The binder, a nanobody, covers a patch of LsrG, a bacterial enzyme that modifies the signalling molecule autoinducer 2. The patch consists of a short, acidic stretch of helix and the loops beside it. All structures and outcomes here are computed, with a model judging each interface in place of a binding measurement.

Target sequence: MLIVHCNVHTTPDGVGAFKAASLANAEASRLEPGVEVFELIQSDEDPTVFCLVEHYTDPADLEFHKTQKHYLVWREAVADLMAEPRRTVKYHRV

Starting nanobody: QVQLQESGGGLVQAGGSLRLSCAASGQTLSDYHVGWFRQAPGKEREFVALIKASDGRTYYADSVQGRFTISRDNAETTVYLQMNSLKPEDTAVYYCAAFSVGSTISFENPDYWGQGTQVTVSS

The predicted pose of the binder on its target:
């Protein structure tokens, strides 16, 4: 099990567009056979702060996810909505 | 060390078929995820197909879904790419790649690459 947290800080004007694009990506990603969880969450303290919570069966499934059209569309759509580069952190379950 | 050898490339007319093979010298491929990638002139290398070691699940790029099939032989020493209904846009150098299970994996940085085999589809 590979767990990924994709941490994003949007621009103030980018909140709505980021949310919409990321929800569409999450819906499509949950249909991938190697994805167990794919959720967008937003900070209660700061509406510009989000995390995509992603659970993959193994690391190969993350690499396949990055080839998918819904991922590529998302990456292009949100590139200009981020106030800083996204920070992706990998975990394993203990 | 694993040394991968592709074979089966060549010239074929549109609508035809080819089967590519990827074999490792000196060991099986049973403990590796094995993928096929291709690079056409003037384009970046792109993912074509993968067969996972762990559960044997297969993945395909959208452009080849329904036309190409990745498989392993019974001894798991060879991985095949059956390419049917070939189109001129399938023309490329095809590479096999192996990825060790249980560690960080990147399609950009496999543990092993093959030498590549040319596939040319004429109209």
């Amino acid at each position: 099990m590979l767990i990924v947290h994709c941490n994003v800080h949007t621009t103030p004007d980018g909140v709505g567009a980021f949310k919409a694009a990321s929800l569409a990506n999450a819906e499509a990603s949950r249909l991938e056979p190697g994805v167990e969880v794919f959720e967008l969450i937003q900070s209660d303290e700061d509406p510009t702060v989000f995390c995509l919570v992603e659970h993959y069966t193994d690391p190969a499934d993350l690499e396949f996810h990055k080839t998918q059209k819904h991922y590529l569309v998302w990456r292009e759509a949100v590139a200009d909505l981020m106030a800083e580069p996204r920070r992706t952190v990998k975990y394993h379950r203990v | 060390q694993v040394q991968l050898q592709e074979s089966g490339g060549g010239l074929v007319q549109a609508g035809g078929s080819l089967r590519l093979s990827c074999a490792a010298s000196g060991q099986t491929l049973s403990d590796y995820h094995v993928g096929w990638f291709r690079q056409a002139p003037g384009k970046e290398r792109e993912f074509v197909a993968l067969i996972k070691a762990s559960d044997g699940r297969t993945y395909y790029a959208d452009s080849v879904q329904g036309r190409f099939t990745i498989s392993r032989d019974n001894a798991e020493t060879t991985v095949y790419l059956q390419m049917n209904s070939l189109k001129p846009e399938d023309t490329a150098v095809y590479y096999c790649a192996a990825f060790s299970v249980g560690s960080t994996i990147s399609f950009e940085n496999p543990d092993y690459w093959g030498q590549g085999t040319q596939v040319t589809v004429s109209s």

Numbering runs sequentially along each chain and follows no antibody scheme. In the starting model, binder H33 in CDR1 rests on target A60, and framework residue F47 lies against target F64 and T67. CDR2 faces target P33, D58, D61 and F64, while CDR3 follows the helix from target P59 to T67. Each design is compared with the working design, the best so far, which is initially the starting nanobody. All substitutions are in the binder.

The first design is R57V+Y59M+F107D. In CDR2, R57 touches target P33 and hydrogen-bonds to its backbone, while Y59 contacts target P33 and F64 and hydrogen-bonds to D61. In CDR3, F107 lies against target E63, F64 and T67, with its backbone hydrogen-bonded to E63. The modelled interface deteriorates sharply, and the binder cannot be placed reliably. Lost hydrogen bonds or a carboxylate near E63 could be responsible, but the three effects cannot be separated.

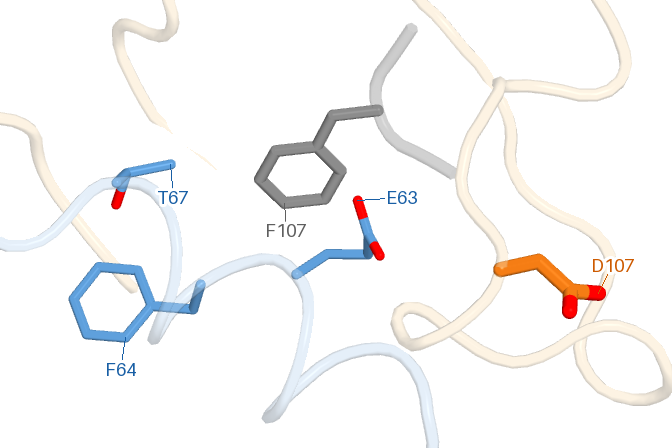
F107D overlaid on the earlier pose by target E63, F64 and T67, with the old side chain gray, the new one orange and target residues blue. Only one of the repeated predictions is pictured each time, with dashes for its possible hydrogen bonds; a bond that most other predictions lack is treated as absent in the text.

G102D adds an acidic side chain at a CDR3 glycine that has no consistent contact with the target. The modelled interface deteriorates, and the pose becomes uncertain. The contacts offer no explanation, though in this sequence aspartate may alter the loop's shape.

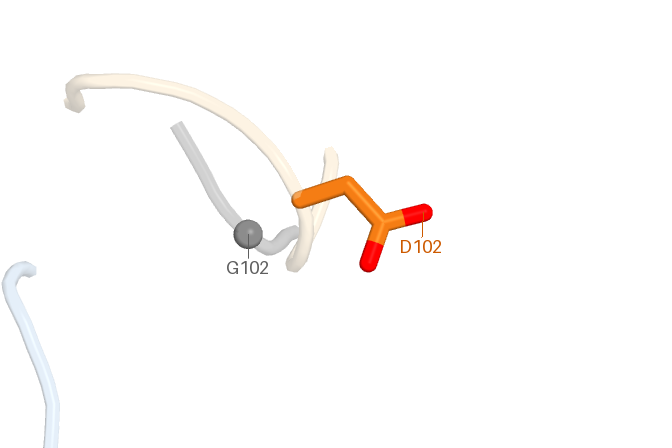
G102D, with no target residue near enough to be drawn.

S106L enlarges a CDR3 serine that only grazes target E63. A large deterioration of the modelled interface follows, with no dependable pose. So slight a contact hardly accounts for this, but a bulky nonpolar group may be unsuited to the acidic surface nearby.

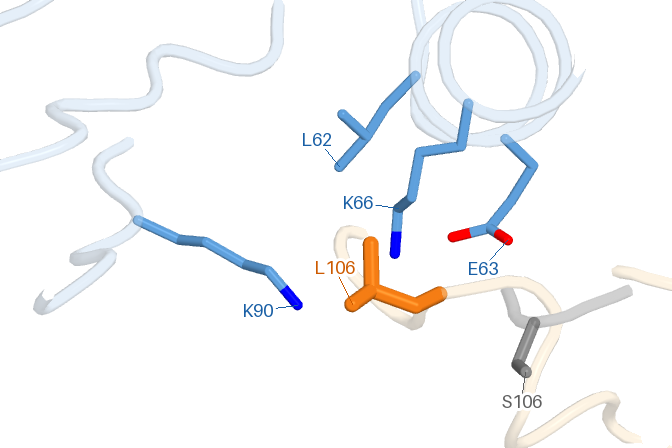
S106L with target L62, E63, K66 and K90.

Y59F+I105D+F107L removes the hydroxyl from the tyrosine bonded to target D61, puts an acid in place of the CDR3 isoleucine lying on P59, A60 and E63, and exchanges the ring against F64 and T67 for leucine. The modelled interface deteriorates greatly, and no clear pose emerges. Aspartate is a poor chemical match for proline, alanine and glutamate, although any of the substitutions could contribute.

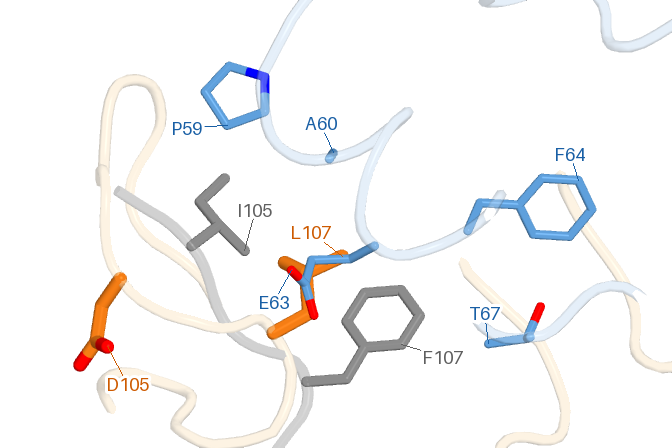
F107L and I105D overlaid on the earlier pose by target P59, A60, E63, F64 and T67.

F107L is next made alone, keeping a hydrophobic side chain against target E63, F64 and T67. Here too the modelled interface deteriorates sharply and the placement is unreliable. Hydrophobicity alone appears insufficient, perhaps because branched leucine cannot reproduce the flat face of the ring.

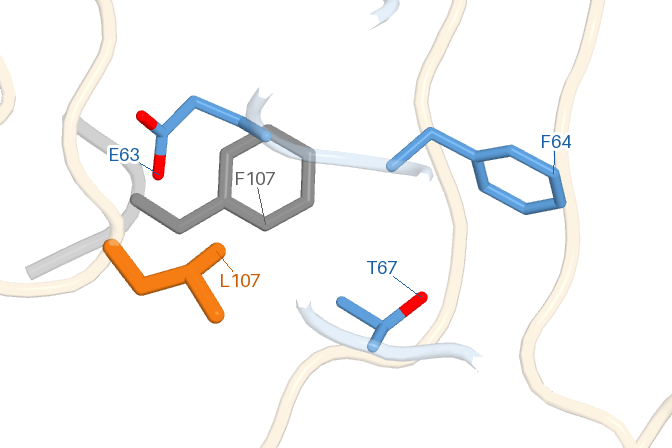
F107L with target E63, F64 and T67.

F107N offers the same three target residues a small polar amide. The result is a severe deterioration of the modelled interface, again without a trustworthy pose. Asparagine has the backbone atoms needed for the bond to E63, so the loss of the phenyl ring's packing is the likelier cause.

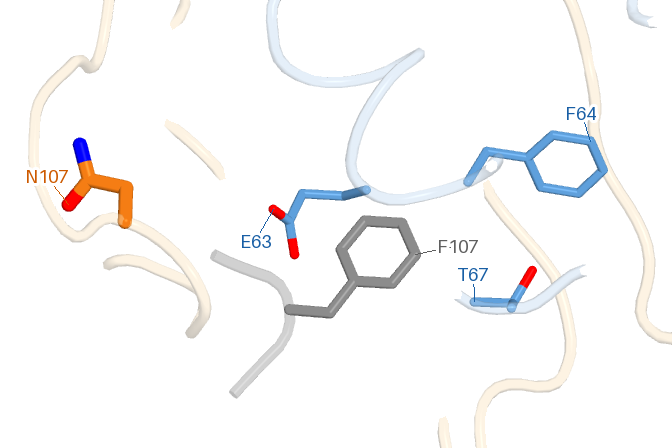
F107N overlaid on the earlier pose by target E63, F64 and T67.

R57A truncates the arginine that rests on target P33 and bonds to its backbone. The modelled interface deteriorates, leaving the binder's position in doubt. Alanine has neither the reach nor the hydrogen-bond donors of arginine, and the lost positive charge may also matter beside an acidic patch.

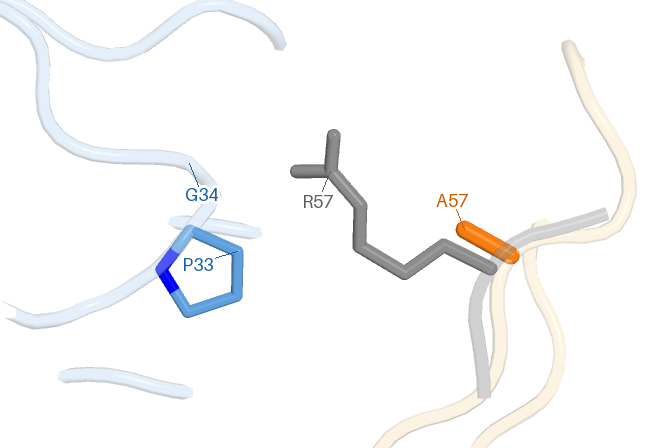
R57A with target P33 and G34.

I105V shortens by one carbon the side chain lying on target P59, A60 and E63. The modelled interface improves, and this becomes the working design. V105 touches the same residues, so the contacts do not explain the gain. Valine keeps the nonpolar, branched character and may simply fit more easily against the start of the helix.

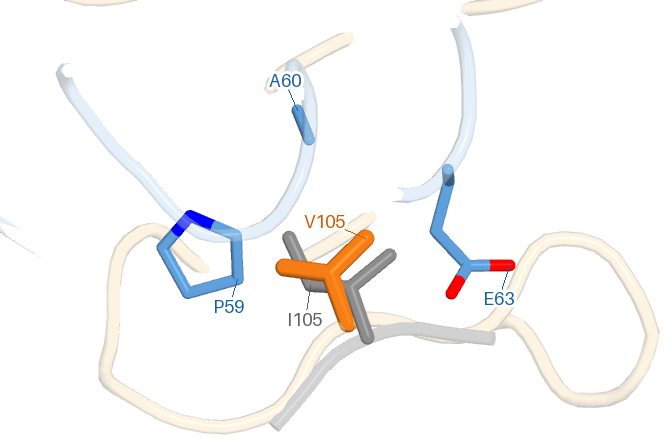
I105V with target P59, A60 and E63.

R57W+S106N+F107K changes the arginine at target P33, the serine at the edge of E63, and the phenylalanine on E63, F64 and T67. The modelled interface deteriorates steeply, with no credible pose. Lysine could in principle pair with E63, but the earlier single substitutions suggest that losing the ring is costly. The individual effects remain unresolved.

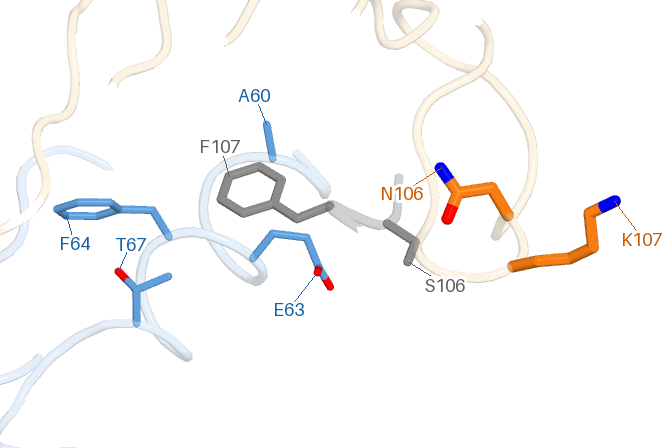
F107K and S106N overlaid on the earlier pose by target A60, E63, F64 and T67.

K52L puts a nonpolar side chain in place of the CDR2 lysine that forms salt bridges with target D58 and D61. The modelled interface deteriorates badly, and the model finds no convincing placement. Leucine offers the carboxylates neither a charge nor a hydrogen bond, which probably makes them costly to cover.

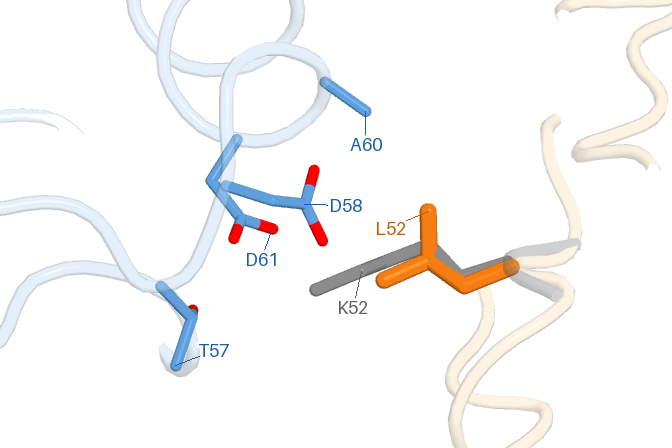
K52L overlaid on the earlier pose by target T57, D58, A60 and D61.

Y59F alone removes only the hydroxyl of a tyrosine that, in the working design, contacts target P33, D61 and F64 and hydrogen-bonds to D61 and the G34 backbone. The deterioration of the modelled interface is large, and the pose is unresolved. Since the ring is retained, the result suggests that a polar group matters at this position.

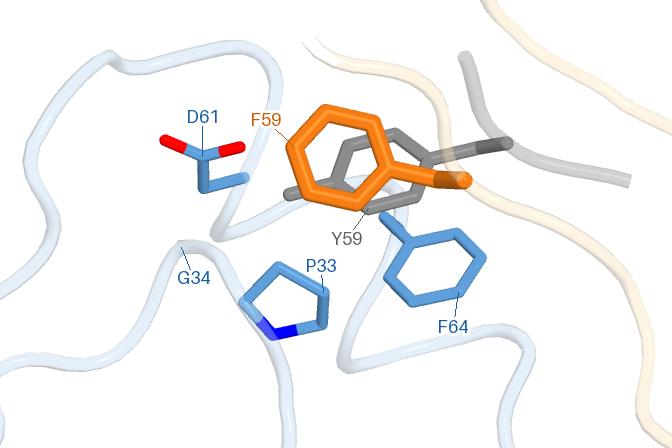
Y59F with target P33, G34, D61 and F64.

Y59A takes away both the hydroxyl and the ring from the same site among target P33, G34, D61 and F64. Once more the modelled interface deteriorates sharply, without a reliable pose. Alanine shares phenylalanine's lack of a polar group and probably leaves a gap beside F64 as well.

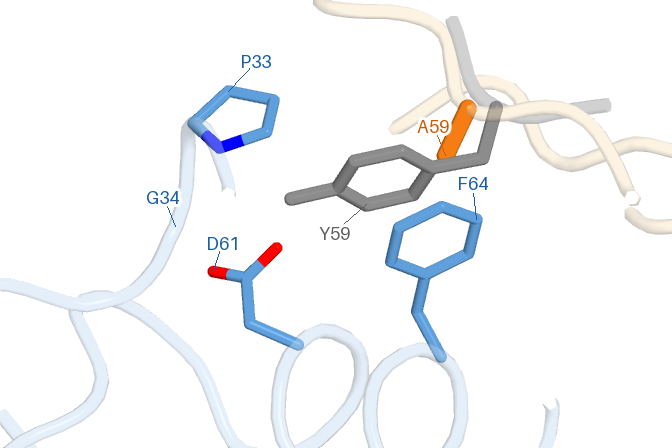
Y59A with target P33, G34, D61 and F64.

F107W places a larger aromatic group where phenylalanine meets target E63, F64 and T67. The modelled interface deteriorates greatly, and the binding position is undetermined. Taken with leucine and asparagine, this suggests a site selective for size and shape, where aromatic character is not enough.

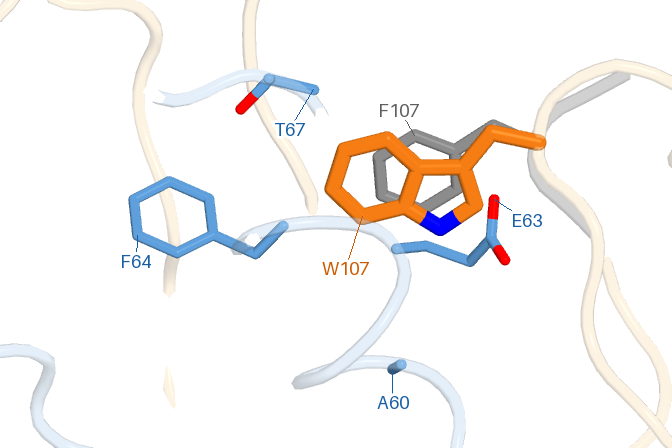
F107W with target A60, E63, F64 and T67.

V105G+S106L+F107Y rewrites consecutive CDR3 residues: the valine on target P59, A60 and E63, the serine skimming E63, and the phenylalanine against E63, F64 and T67. A steep deterioration of the modelled interface results, and the binder has no settled position. Glycine gives up the valine's packing, and S106L was already harmful alone, so the design says little about tyrosine itself.

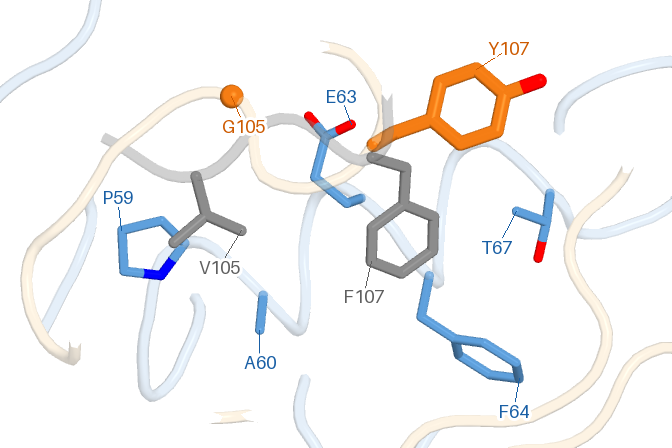
F107Y and V105G overlaid on the earlier pose by target P59, A60, E63, F64 and T67.

R57E reverses the charge of the residue that touches target P33 and bonds to its backbone. The modelled interface deteriorates severely, with no firm pose. Glutamate cannot donate that hydrogen bond and may be repelled by target D61 nearby. This would fit a larger penalty than that of R57A, although the two are made in slightly different backgrounds.

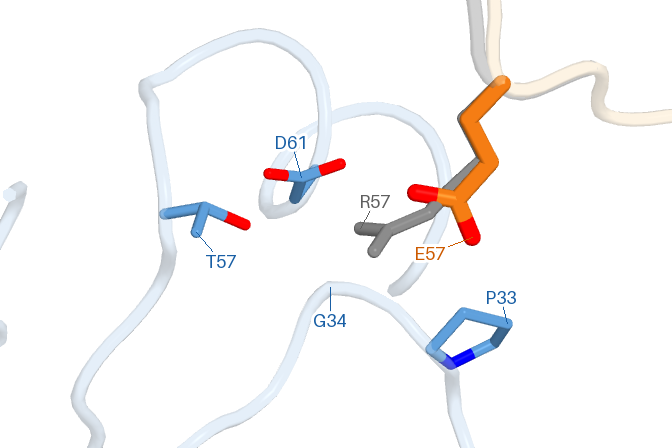
R57E overlaid on the earlier pose by target P33, G34, T57 and D61.

Y59N+G102D+S106N replaces the tyrosine among target P33, G34, D61 and F64, the glycine that now brushes P59, and the serine grazing E63. The modelled interface improves, and all three substitutions enter the working design. N59 retains only the contact with F64, D102 has no consistent partner, and N106 still just reaches E63.

Other contacts rearrange. Binder R57 leaves target P33 to lie against T57 and form a salt bridge with D61. Binder H33 gains a hydrogen bond to target D58, while K52 loses its salt bridge to that residue. A smaller but still polar residue at position 59 may let arginine take over the pairing with D61. No substitution can be credited individually, however, and the earlier deterioration with G102D alone suggests that context matters.

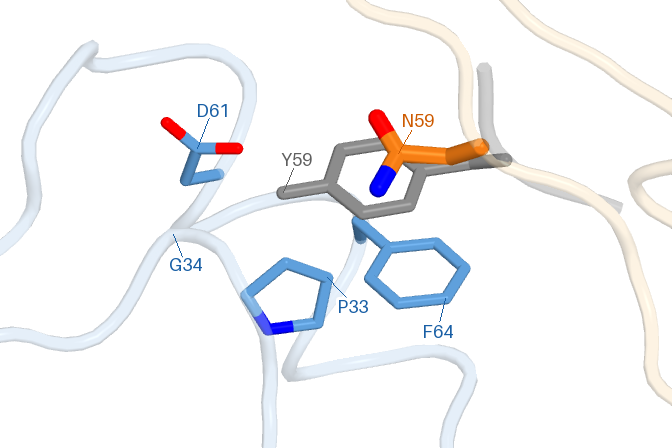
Y59N with target P33, G34, D61 and F64.

K52H exchanges the lysine, now resting on target A60 and salt-bridged to D61, for a shorter polar ring. The modelled interface improves, and the substitution is kept. H52 stays against A60 and hydrogen-bonds to D58. Binder H33 loses its bond to D58, and R57 now forms salt bridges with both D58 and D61. With arginine supplying the charge, position 52 appears to need only a polar partner for the aspartates, which histidine provides and leucine does not.

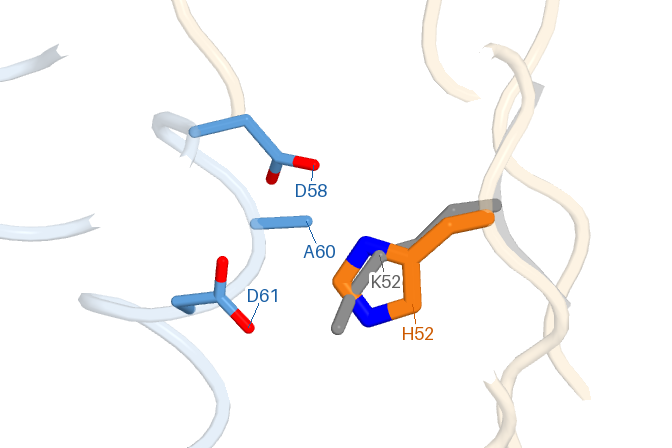
K52H with target D58, A60 and D61.

The best design overall is K52H+Y59N+G102D+I105V+S106N. Its modelled interface is greatly improved over the start, although the predicted complex carries only moderate confidence.

Final nanobody: QVQLQESGGGLVQAGGSLRLSCAASGQTLSDYHVGWFRQAPGKEREFVALIHASDGRTNYADSVQGRFTISRDNAETTVYLQMNSLKPEDTAVYYCAAFSVDSTVNFENPDYWGQGTQVTVSS

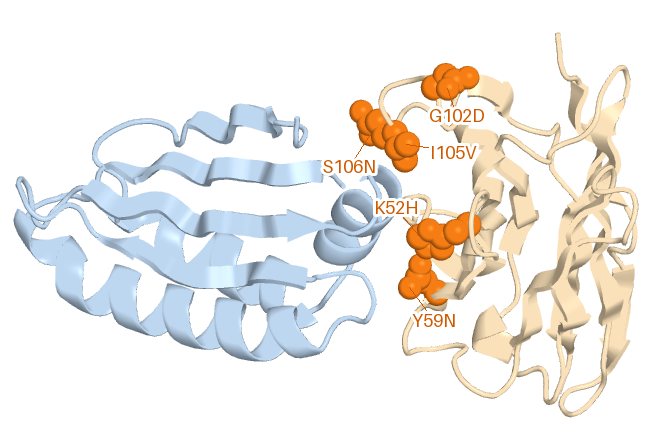
The whole final complex, with the target pale blue, the binder pale orange and side chains that differ from the start as orange spheres.

The predictions favor a binder that combines close packing on the helix with polar partners for its aspartates. Phenylalanine is preferred at binder position 107, against target E63, F64 and T67, and a compact nonpolar valine at 105, against P59, A60 and E63. Binder F47 and H33 also cover the helix, though neither is varied. Target D58 and D61 are best met by arginine at binder position 57 and a hydrogen-bonding histidine at 52. Position 59, beside target F64, accepts polar tyrosine or asparagine, the latter tested only together with D102 and N106. The predictions disfavor nonpolar replacements at 52 and 59, truncation or negative charge at 57, leucine at 106, and every tested departure from phenylalanine at 107.